Scientist: The target is the LexA repressor DNA-binding domain-containing protein from Bacillus sp. FJAT-26390: MDVIKRQDQILDFITSFISSNQHPPTVQQITDAVGLQSKSTTHGHLVRLKEKGILDWDYGDARTLRLVEDQVSE

The starting binder is a nanobody: QVQLVESGGGLVRTGGSLRLSCAASGSIGKLKLFKWYRQAPGLQREWIATILNTRYILYASSVEGRFTGSRENEETVYLYLNNLEPEDTAVYYCEVRDSSTGESYWGQGTQVTVSS

Folding the sequences together gives this model.
Amino acid sequence: MDVIKRQDQILDFITSFISSNQHPPTVQQITDAVGLQSKSTTHGHLVRLKEKGILDWDYGDARTLRLVEDQVSE
Amino acid sequence: QVQLVESGGGLVRTGGSLRLSCAASGSIGKLKLFKWYRQAPGLQREWIATILNTRYILYASSVEGRFTGSRENEETVYLYLNNLEPEDTAVYYCEVRDSSTGESYWGQGTQVTVSS
């Protein structure tokens, strides 16, 4: 499976989860939802998505996981 | 109800370019994911890009560097297909996911045919 396809699956889950629950999922919830074997693997994908500017979070605090959205144009 | 209309497909020669459009109409939630897929004859549908916002787009490895997505506004996205090869021949589909309802909407597809 394309590694980037896995990242798309993760993004899909995160967006749906936040929309339904009004808070981000845990790393374990993401791991289970996309069928990965470990949180460590899932965290690696999250880091790649953060490097691409798609996700963000505060250092050391996964509860702050969020989608990066466009700013309102002025 | 959300409706999607894809357009911009056609016949081009190897090395050519096309711009595909996907326009959504109807009531759409605040956070939307637009995705592009393609399906060649006899193959499974392949994800090619996800467009979250105007700055950041996730591309499949098979198209990175040749295809460029963009988002014009909340209702319209584009997919620029460059340096096309015969292997890119497929029906290209747009999906929009309304994350507030969890529903996915699909267009009818637009045919891209690349000749040698």
């Amino acid at each position: 499976m394309d590694v980037i396809k896995r990242q798309d699956q993760i993004l899909d889950f995160i967006t749906s989860f936040i929309s339904s629950n009004q808070h981000p999922p845990t790393v374990q919830q993401i791991t289970d939802a996309v069928g990965l074997q470990s949180k460590s693997t899932t965290h690696g994908h999250l880091v790649r998505l953060k490097e691409k500017g798609i996700l963000d979070w505060d250092y050391g605090d996964a509860r702050t996981l969020r989608l990066v959205e466009d700013q309102v144009s002025e | 109800q959300v409706q999607l209309v894809e357009s911009g497909g056609g016949l081009v020669r190897t090395g050519g370019s096309l711009r595909l459009s996907c326009a959504a109409s109807g009531s759409i939630g605040k956070l939307k994911l637009f995705k592009w897929y393609r399906q060649a004859p006899g193959l499974q549908r392949e994800w090619i890009a996800t467009i979250l916002n105007t700055r950041y787009i996730l591309y499949a490895s098979s198209v990175e560097g040749r295809f460029t997505g963009s988002r014009e506004n909340e209702e319209t996205v584009y997919l620029y297909l460059n340096n096309l090869e015969p292997e890119d021949t497929a029906v290209y589909y747009c999906e929009v996911r309304d994350s507030s309802t969890g529903e996915s909407y699909w267009g009818q597809g637009t045919q891209v045919t690349v000749s040698s």

Where do they meet?

Colleague: Along a target helix bearing Asp8, Asp12, Thr15 and Ser19, a neighbouring patch around Leu49 and Ile54, and a loop from Leu67 to Asp70. Numbering runs sequentially along each chain, without an antibody scheme. All structures and outcomes here are model predictions, untested by experiment.

Scientist: The first round puts glutamine in place of Thr50 and threonine in place of Asn53, both in CDR2. Thr50 hydrogen-bonds to target Asp8, and Asn53 to target Val68's backbone.

Colleague: Computed binding goes down. No reliable pose emerges, so disruption of either bond is only a guess.

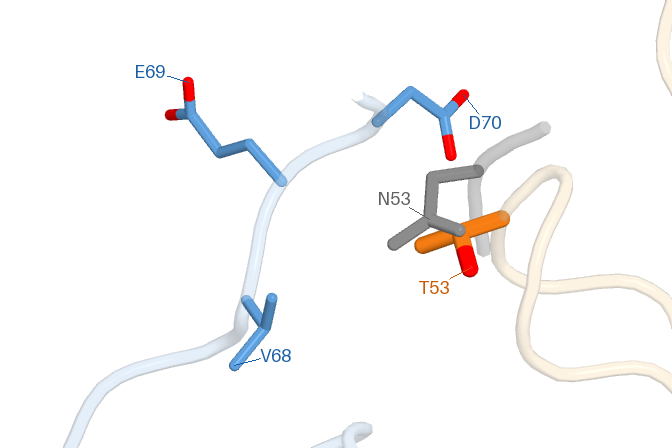
Threonine in place of Asn53 near target Val68, Glu69 and Asp70, with the old side chain gray, the new orange and the target blue. Each close-up shows one of several predicted models, with close polar atoms joined by dashes; the text goes by what most predictions agree on, which may be fewer bonds.

Scientist: What about lysine in place of Arg97 and alanine in place of Ser100, in CDR3? Arg97 salt-bridges target Asp12, and Ser100's backbone bonds to target Ser19.

Colleague: Computed binding holds level. Lysine keeps the bridge and adds a hydrogen bond to target Ser16, while alanine merely grazes Ser19. Positive charge seems to be what counts at 97.

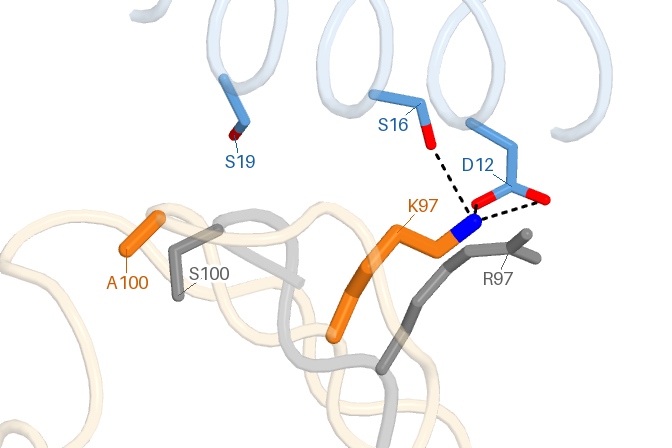
Lysine at 97 and alanine at 100, with target Asp12, Ser16 and Ser19.

Scientist: And leucine in place of Ile28, with valine in place of Leu52? Ile28 has no lasting partner, and Leu52 brushes target Ile54, Leu67 and Val68.

Colleague: There is little change in computed binding. Leu28 stays unengaged and Val52 rests against target Ile54, so the hydrophobic character is preserved.

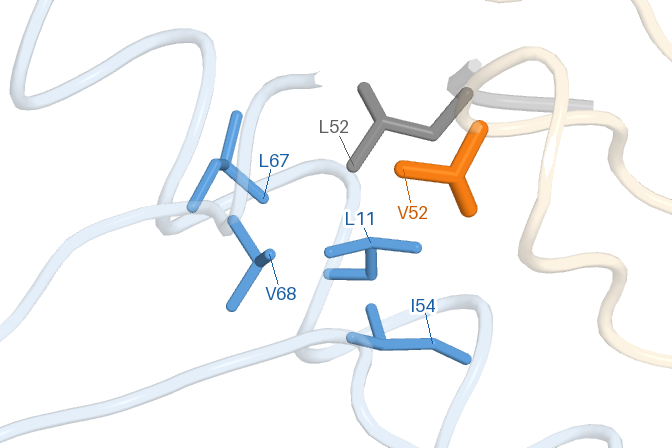
Valine in place of Leu52, with target Leu11, Ile54, Leu67 and Val68.

Scientist: Next is glutamate in place of Thr54, which hydrogen-bonds to target Asp70, and asparagine in place of Ser100, beside target Ser19.

Colleague: Down goes computed binding, and the pose becomes uncertain. Glutamate may repel Asp70, though the asparagine could contribute.

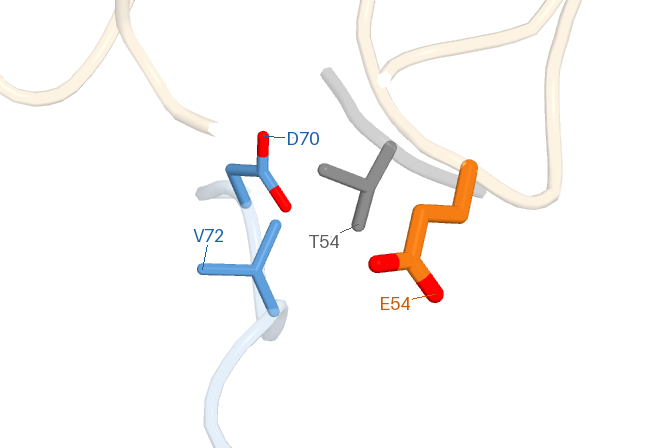
Glutamate in place of Thr54, with target Asp70 and Val72.

Scientist: How about tryptophan in place of the lightly engaged Leu52, and aspartate in place of Tyr56, which lies against target Lys52 and Gly53?

Colleague: Computed binding stays about the same. Tryptophan covers target Ile54, Leu67 and Val68 and bonds to Val68's backbone, but aspartate keeps only Lys52. Binder Leu33 also loses target Thr15, and Ser100 its bond to Ser19. Gains and losses may cancel.

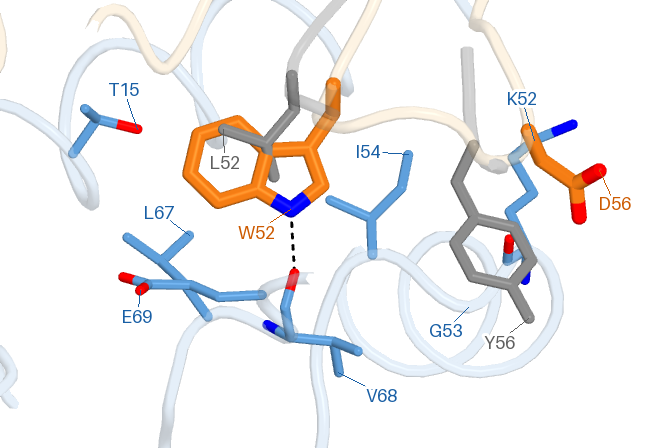
Tryptophan at 52 and aspartate at 56, with target Lys52, Ile54, Leu67 and Val68.

Scientist: Now tyrosine in place of Leu31, a CDR1 residue touching target Thr15 and Leu67, and asparagine in place of Tyr56, by target Lys52 and Gly53.

Colleague: Computed binding goes up, and this becomes the baseline. Tyr31 keeps those partners and also reaches target Ile18 and Ser19. Asn56 meets target Ile54 and bonds to Val68's backbone. Either the broader ring or the new bond could be responsible.

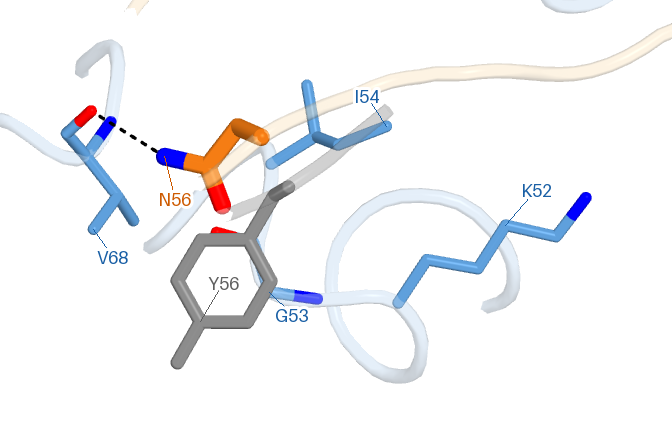
Asparagine in place of Tyr56, with target Lys52, Gly53, Ile54 and Val68.

Scientist: Take histidine in place of Thr54, target Asp70's partner, and threonine in place of Leu58, which nestles among target Ile4, Gln7, Asp8, Leu49, Lys52 and Ile54.

Colleague: Computed binding drops sharply, with no dependable pose. A small polar residue probably fills Leu58's partly greasy pocket poorly, and histidine may crowd Asp70.

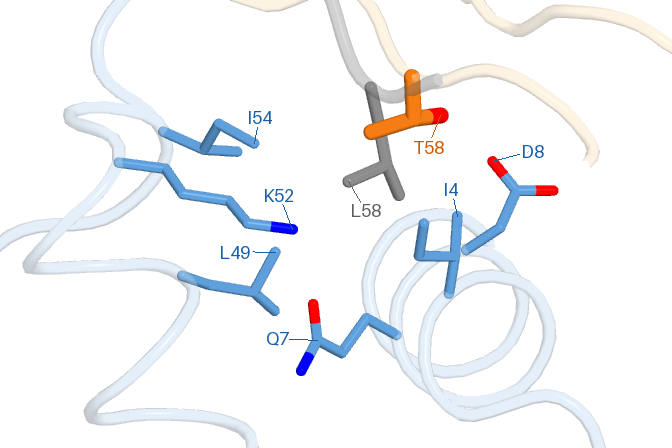
Threonine in place of Leu58, with target Ile4, Leu49, Ile54 and their neighbours.

Scientist: What of tryptophan in place of Thr50, bonded to target Asp8, and leucine in place of Arg55, which skims target Asp70?

Colleague: Computed binding goes far down, and the complex cannot be placed with confidence. Tryptophan may be too bulky there, while leucine removes a positive charge near an acidic loop.

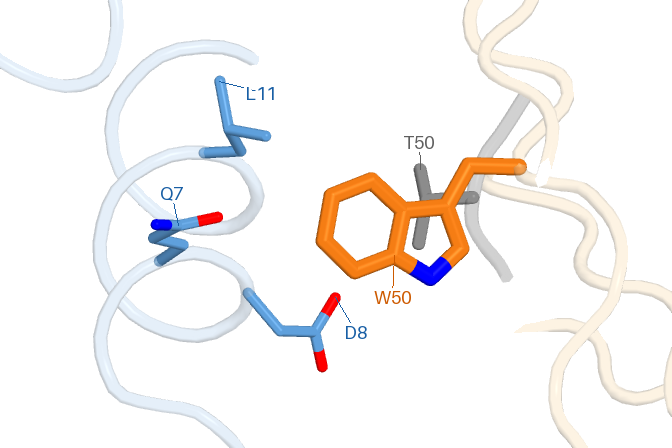
Tryptophan in place of Thr50, with target Gln7, Asp8 and Leu11.

Scientist: This round has leucine in place of Tyr59, which grazes target Ile4, and phenylalanine in place of Ser99, whose backbone bonds to target Ser19.

Colleague: Computed binding goes up substantially, and both substitutions join the baseline. Phe99 keeps the bond and lays its ring along target Asp12, Thr15 and Ser16. Leu59 remains peripheral, while Tyr31 loses target Thr15 and Asn56 loses target Ile54. Covering the helix is the likelier cause, though it isn't isolated.

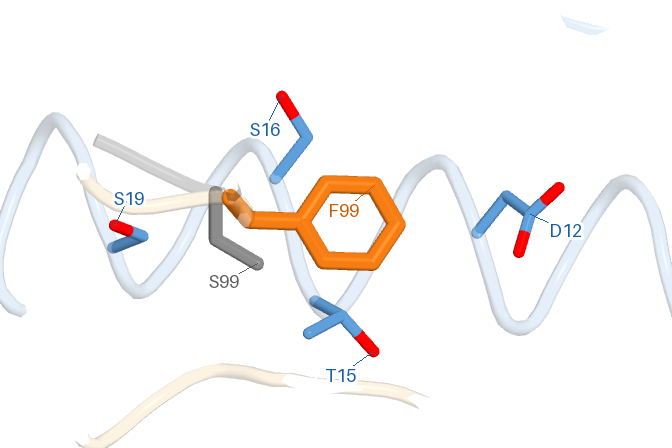
Phenylalanine in place of Ser99, with target Asp12, Thr15, Ser16 and Ser19.

Scientist: Suppose we have serine in place of Thr54 and lysine in place of Arg97, the partners of target Asp70 and Asp12 respectively.

Colleague: Computed binding hardly moves. Serine keeps the hydrogen bonds with less packing, and lysine keeps the salt bridge. The hydroxyl and the charge apparently suffice.

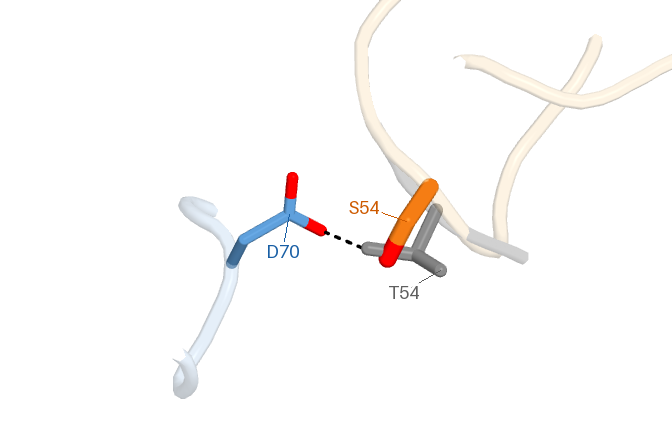
Serine in place of Thr54, with target Asp70.

Scientist: And arginine in place of Lys35, which bridges target Asp8 and Asp12, with alanine in place of Ser100, now only brushing target Ser19?

Colleague: That leaves computed binding essentially unchanged. Arginine bridges the same aspartates and alanine stays marginal, suggesting that either basic residue suits 35.

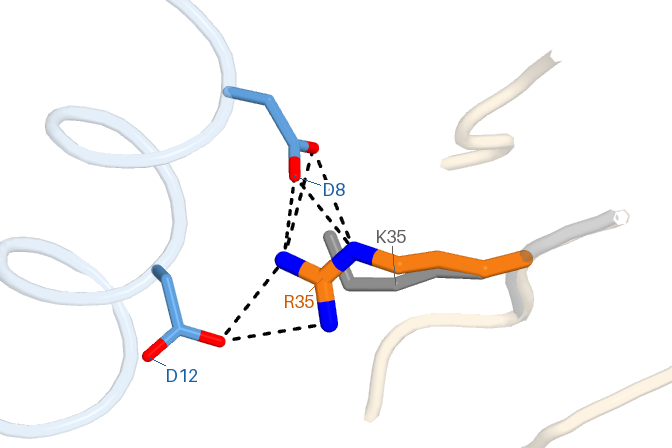
Arginine in place of Lys35, with target Asp8 and Asp12.

Scientist: Then comes arginine in place of Tyr31, which rests on target Ile18 and Ser19, and tyrosine in place of Asn53, bonded to target Val68's backbone.

Colleague: There is a large fall in computed binding. Arg31 finds no stable partner, and Tyr53 only skims target Glu69. The Val68 bond disappears, as do Thr54's bonds to Asp70 and Leu33's contact with target Leu11. Binder Thr54 moves against Glu69, suggesting that CDR2 is displaced.

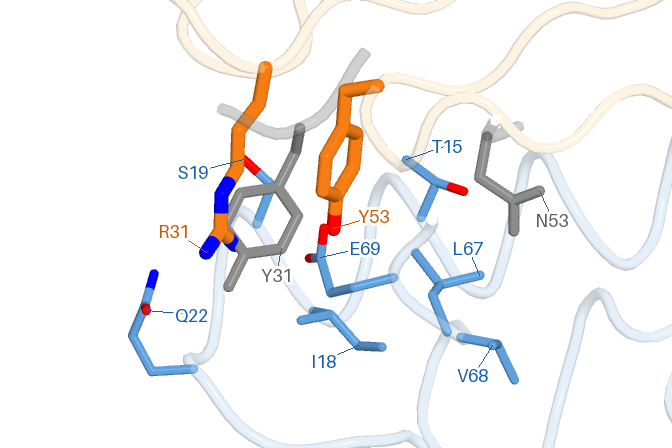
Arginine at 31 and tyrosine at 53, with target Ile18, Ser19, Val68 and Glu69.

Scientist: What about threonine in place of that same Asn53, with phenylalanine in place of Leu59, at the edge of target Ile4?

Colleague: Computed binding declines. Phe59 stays peripheral, while Thr53 lies against target Glu69 and Asp70 without bonding to Val68. Asparagine's amide probably reaches a backbone that threonine cannot.

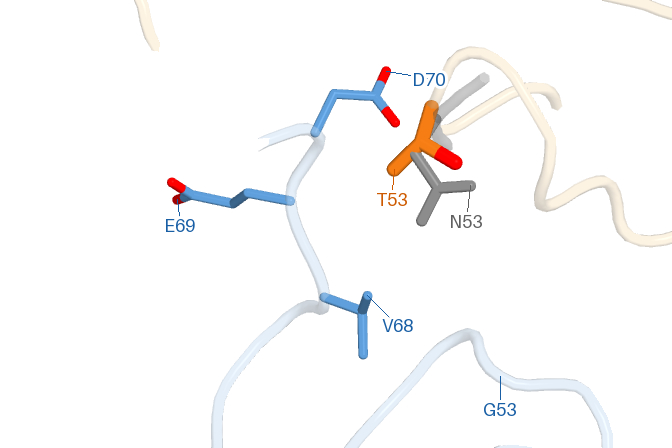
Threonine in place of Asn53, with target Gly53, Val68, Glu69 and Asp70.

Scientist: Consider glutamate in place of Thr50, target Asp8's partner, and valine in place of Leu58, in the pocket by target Leu49.

Colleague: Computed binding goes down steeply, and no trustworthy pose results. Glutamate would put like charges together, and valine may be too short for the pocket. Either could be enough.

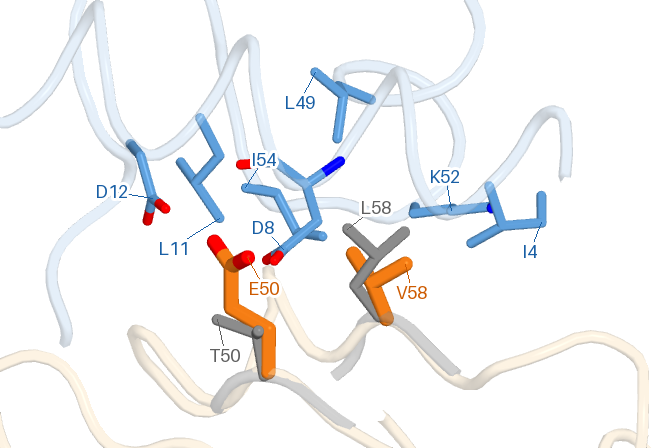
Valine at 58 and glutamate at 50, laid onto the earlier design's pose, with target Ile4, Asp8, Leu49 and Ile54.

Scientist: And asparagine in place of Thr50, by target Asp8, with glutamate in place of Leu59, by target Ile4?

Colleague: The loss in computed binding is large. Asn50 still bonds to Asp8 and Glu59 stays marginal, so their own contacts don't explain it. Elsewhere, Leu33 loses target Thr15 and Asn53 its bond to Val68, hinting at a shifted fit.

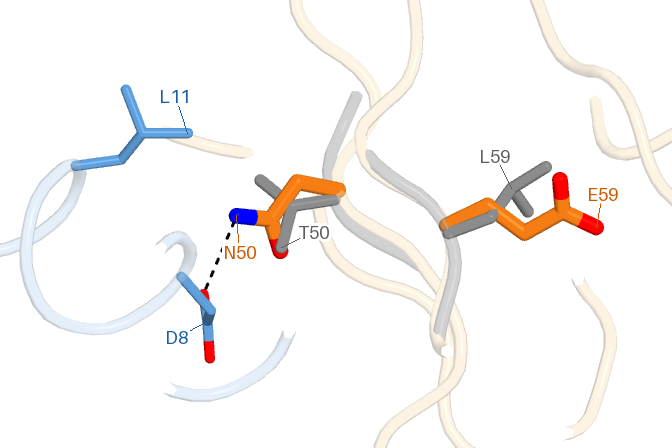
Asparagine at 50 and glutamate at 59, with target Asp8 and Leu11.

Scientist: Now serine in place of Thr54, bonded to target Asp70, and valine in place of Ile57, which brushes target Ile54.

Colleague: Computed binding goes up, and both are kept. Serine retains the hydrogen bonds and valine still touches only lightly, so the contacts offer no explanation.

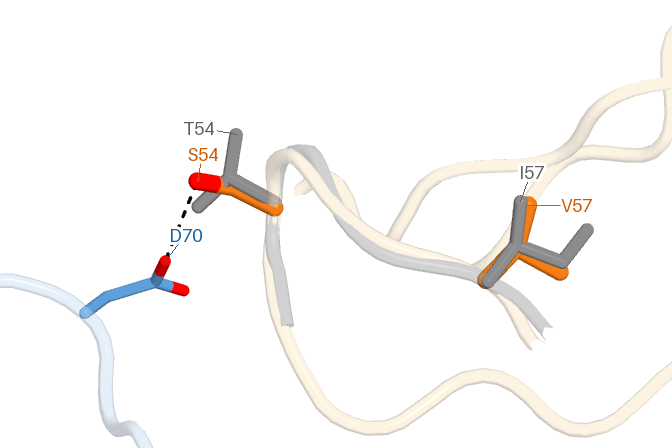
Serine at 54 and valine at 57, with target Asp70.

Scientist: Which design is best overall?

Colleague: That last one, with computed binding far above the start and a confidently modelled interface. It carries Tyr31, Ser54, Asn56, Val57, Leu59 and Phe99: QVQLVESGGGLVRTGGSLRLSCAASGSIGKYKLFKWYRQAPGLQREWIATILNSRNVLLASSVEGRFTGSRENEETVYLYLNNLEPEDTAVYYCEVRDFSTGESYWGQGTQVTVSS

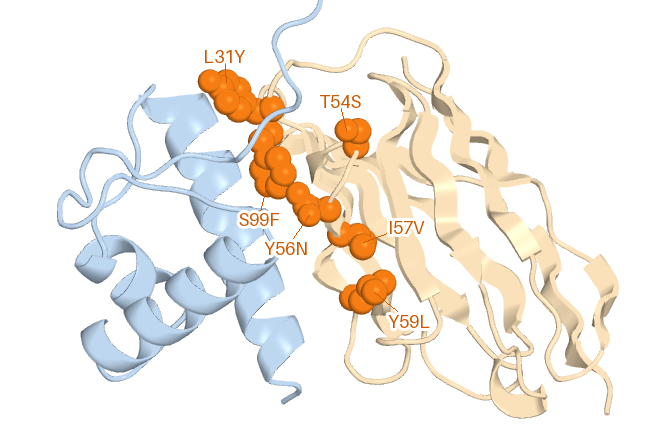
The whole final complex, target pale blue and binder pale orange, with side chains that differ from the start as orange spheres.

Scientist: So what does this target want from a binder?

Colleague: The predictions favor lysine or arginine at binder positions 35 and 97, facing target Asp8 and Asp12. They favor aromatic rings at 31 and 99 along that helix, with Leu33 and framework Trp47 also lying against it, and leucine at 58 filling the neighbouring pocket. Compact polar residues supply the hydrogen bonds: Thr50 to target Asp8, Asn53 to target Val68, serine or threonine at 54 to target Asp70, and Asn56, which ends up bonded to target Gly53's backbone. Position 52 accepts hydrophobic residues of varied size.

Substitutions came in pairs, so individual blame is inferred. Still, the predictions argue against replacing Thr50 or Asn53, shrinking Leu58, or putting bulk or negative charge beside the target's aspartates at binder positions 50 and 54.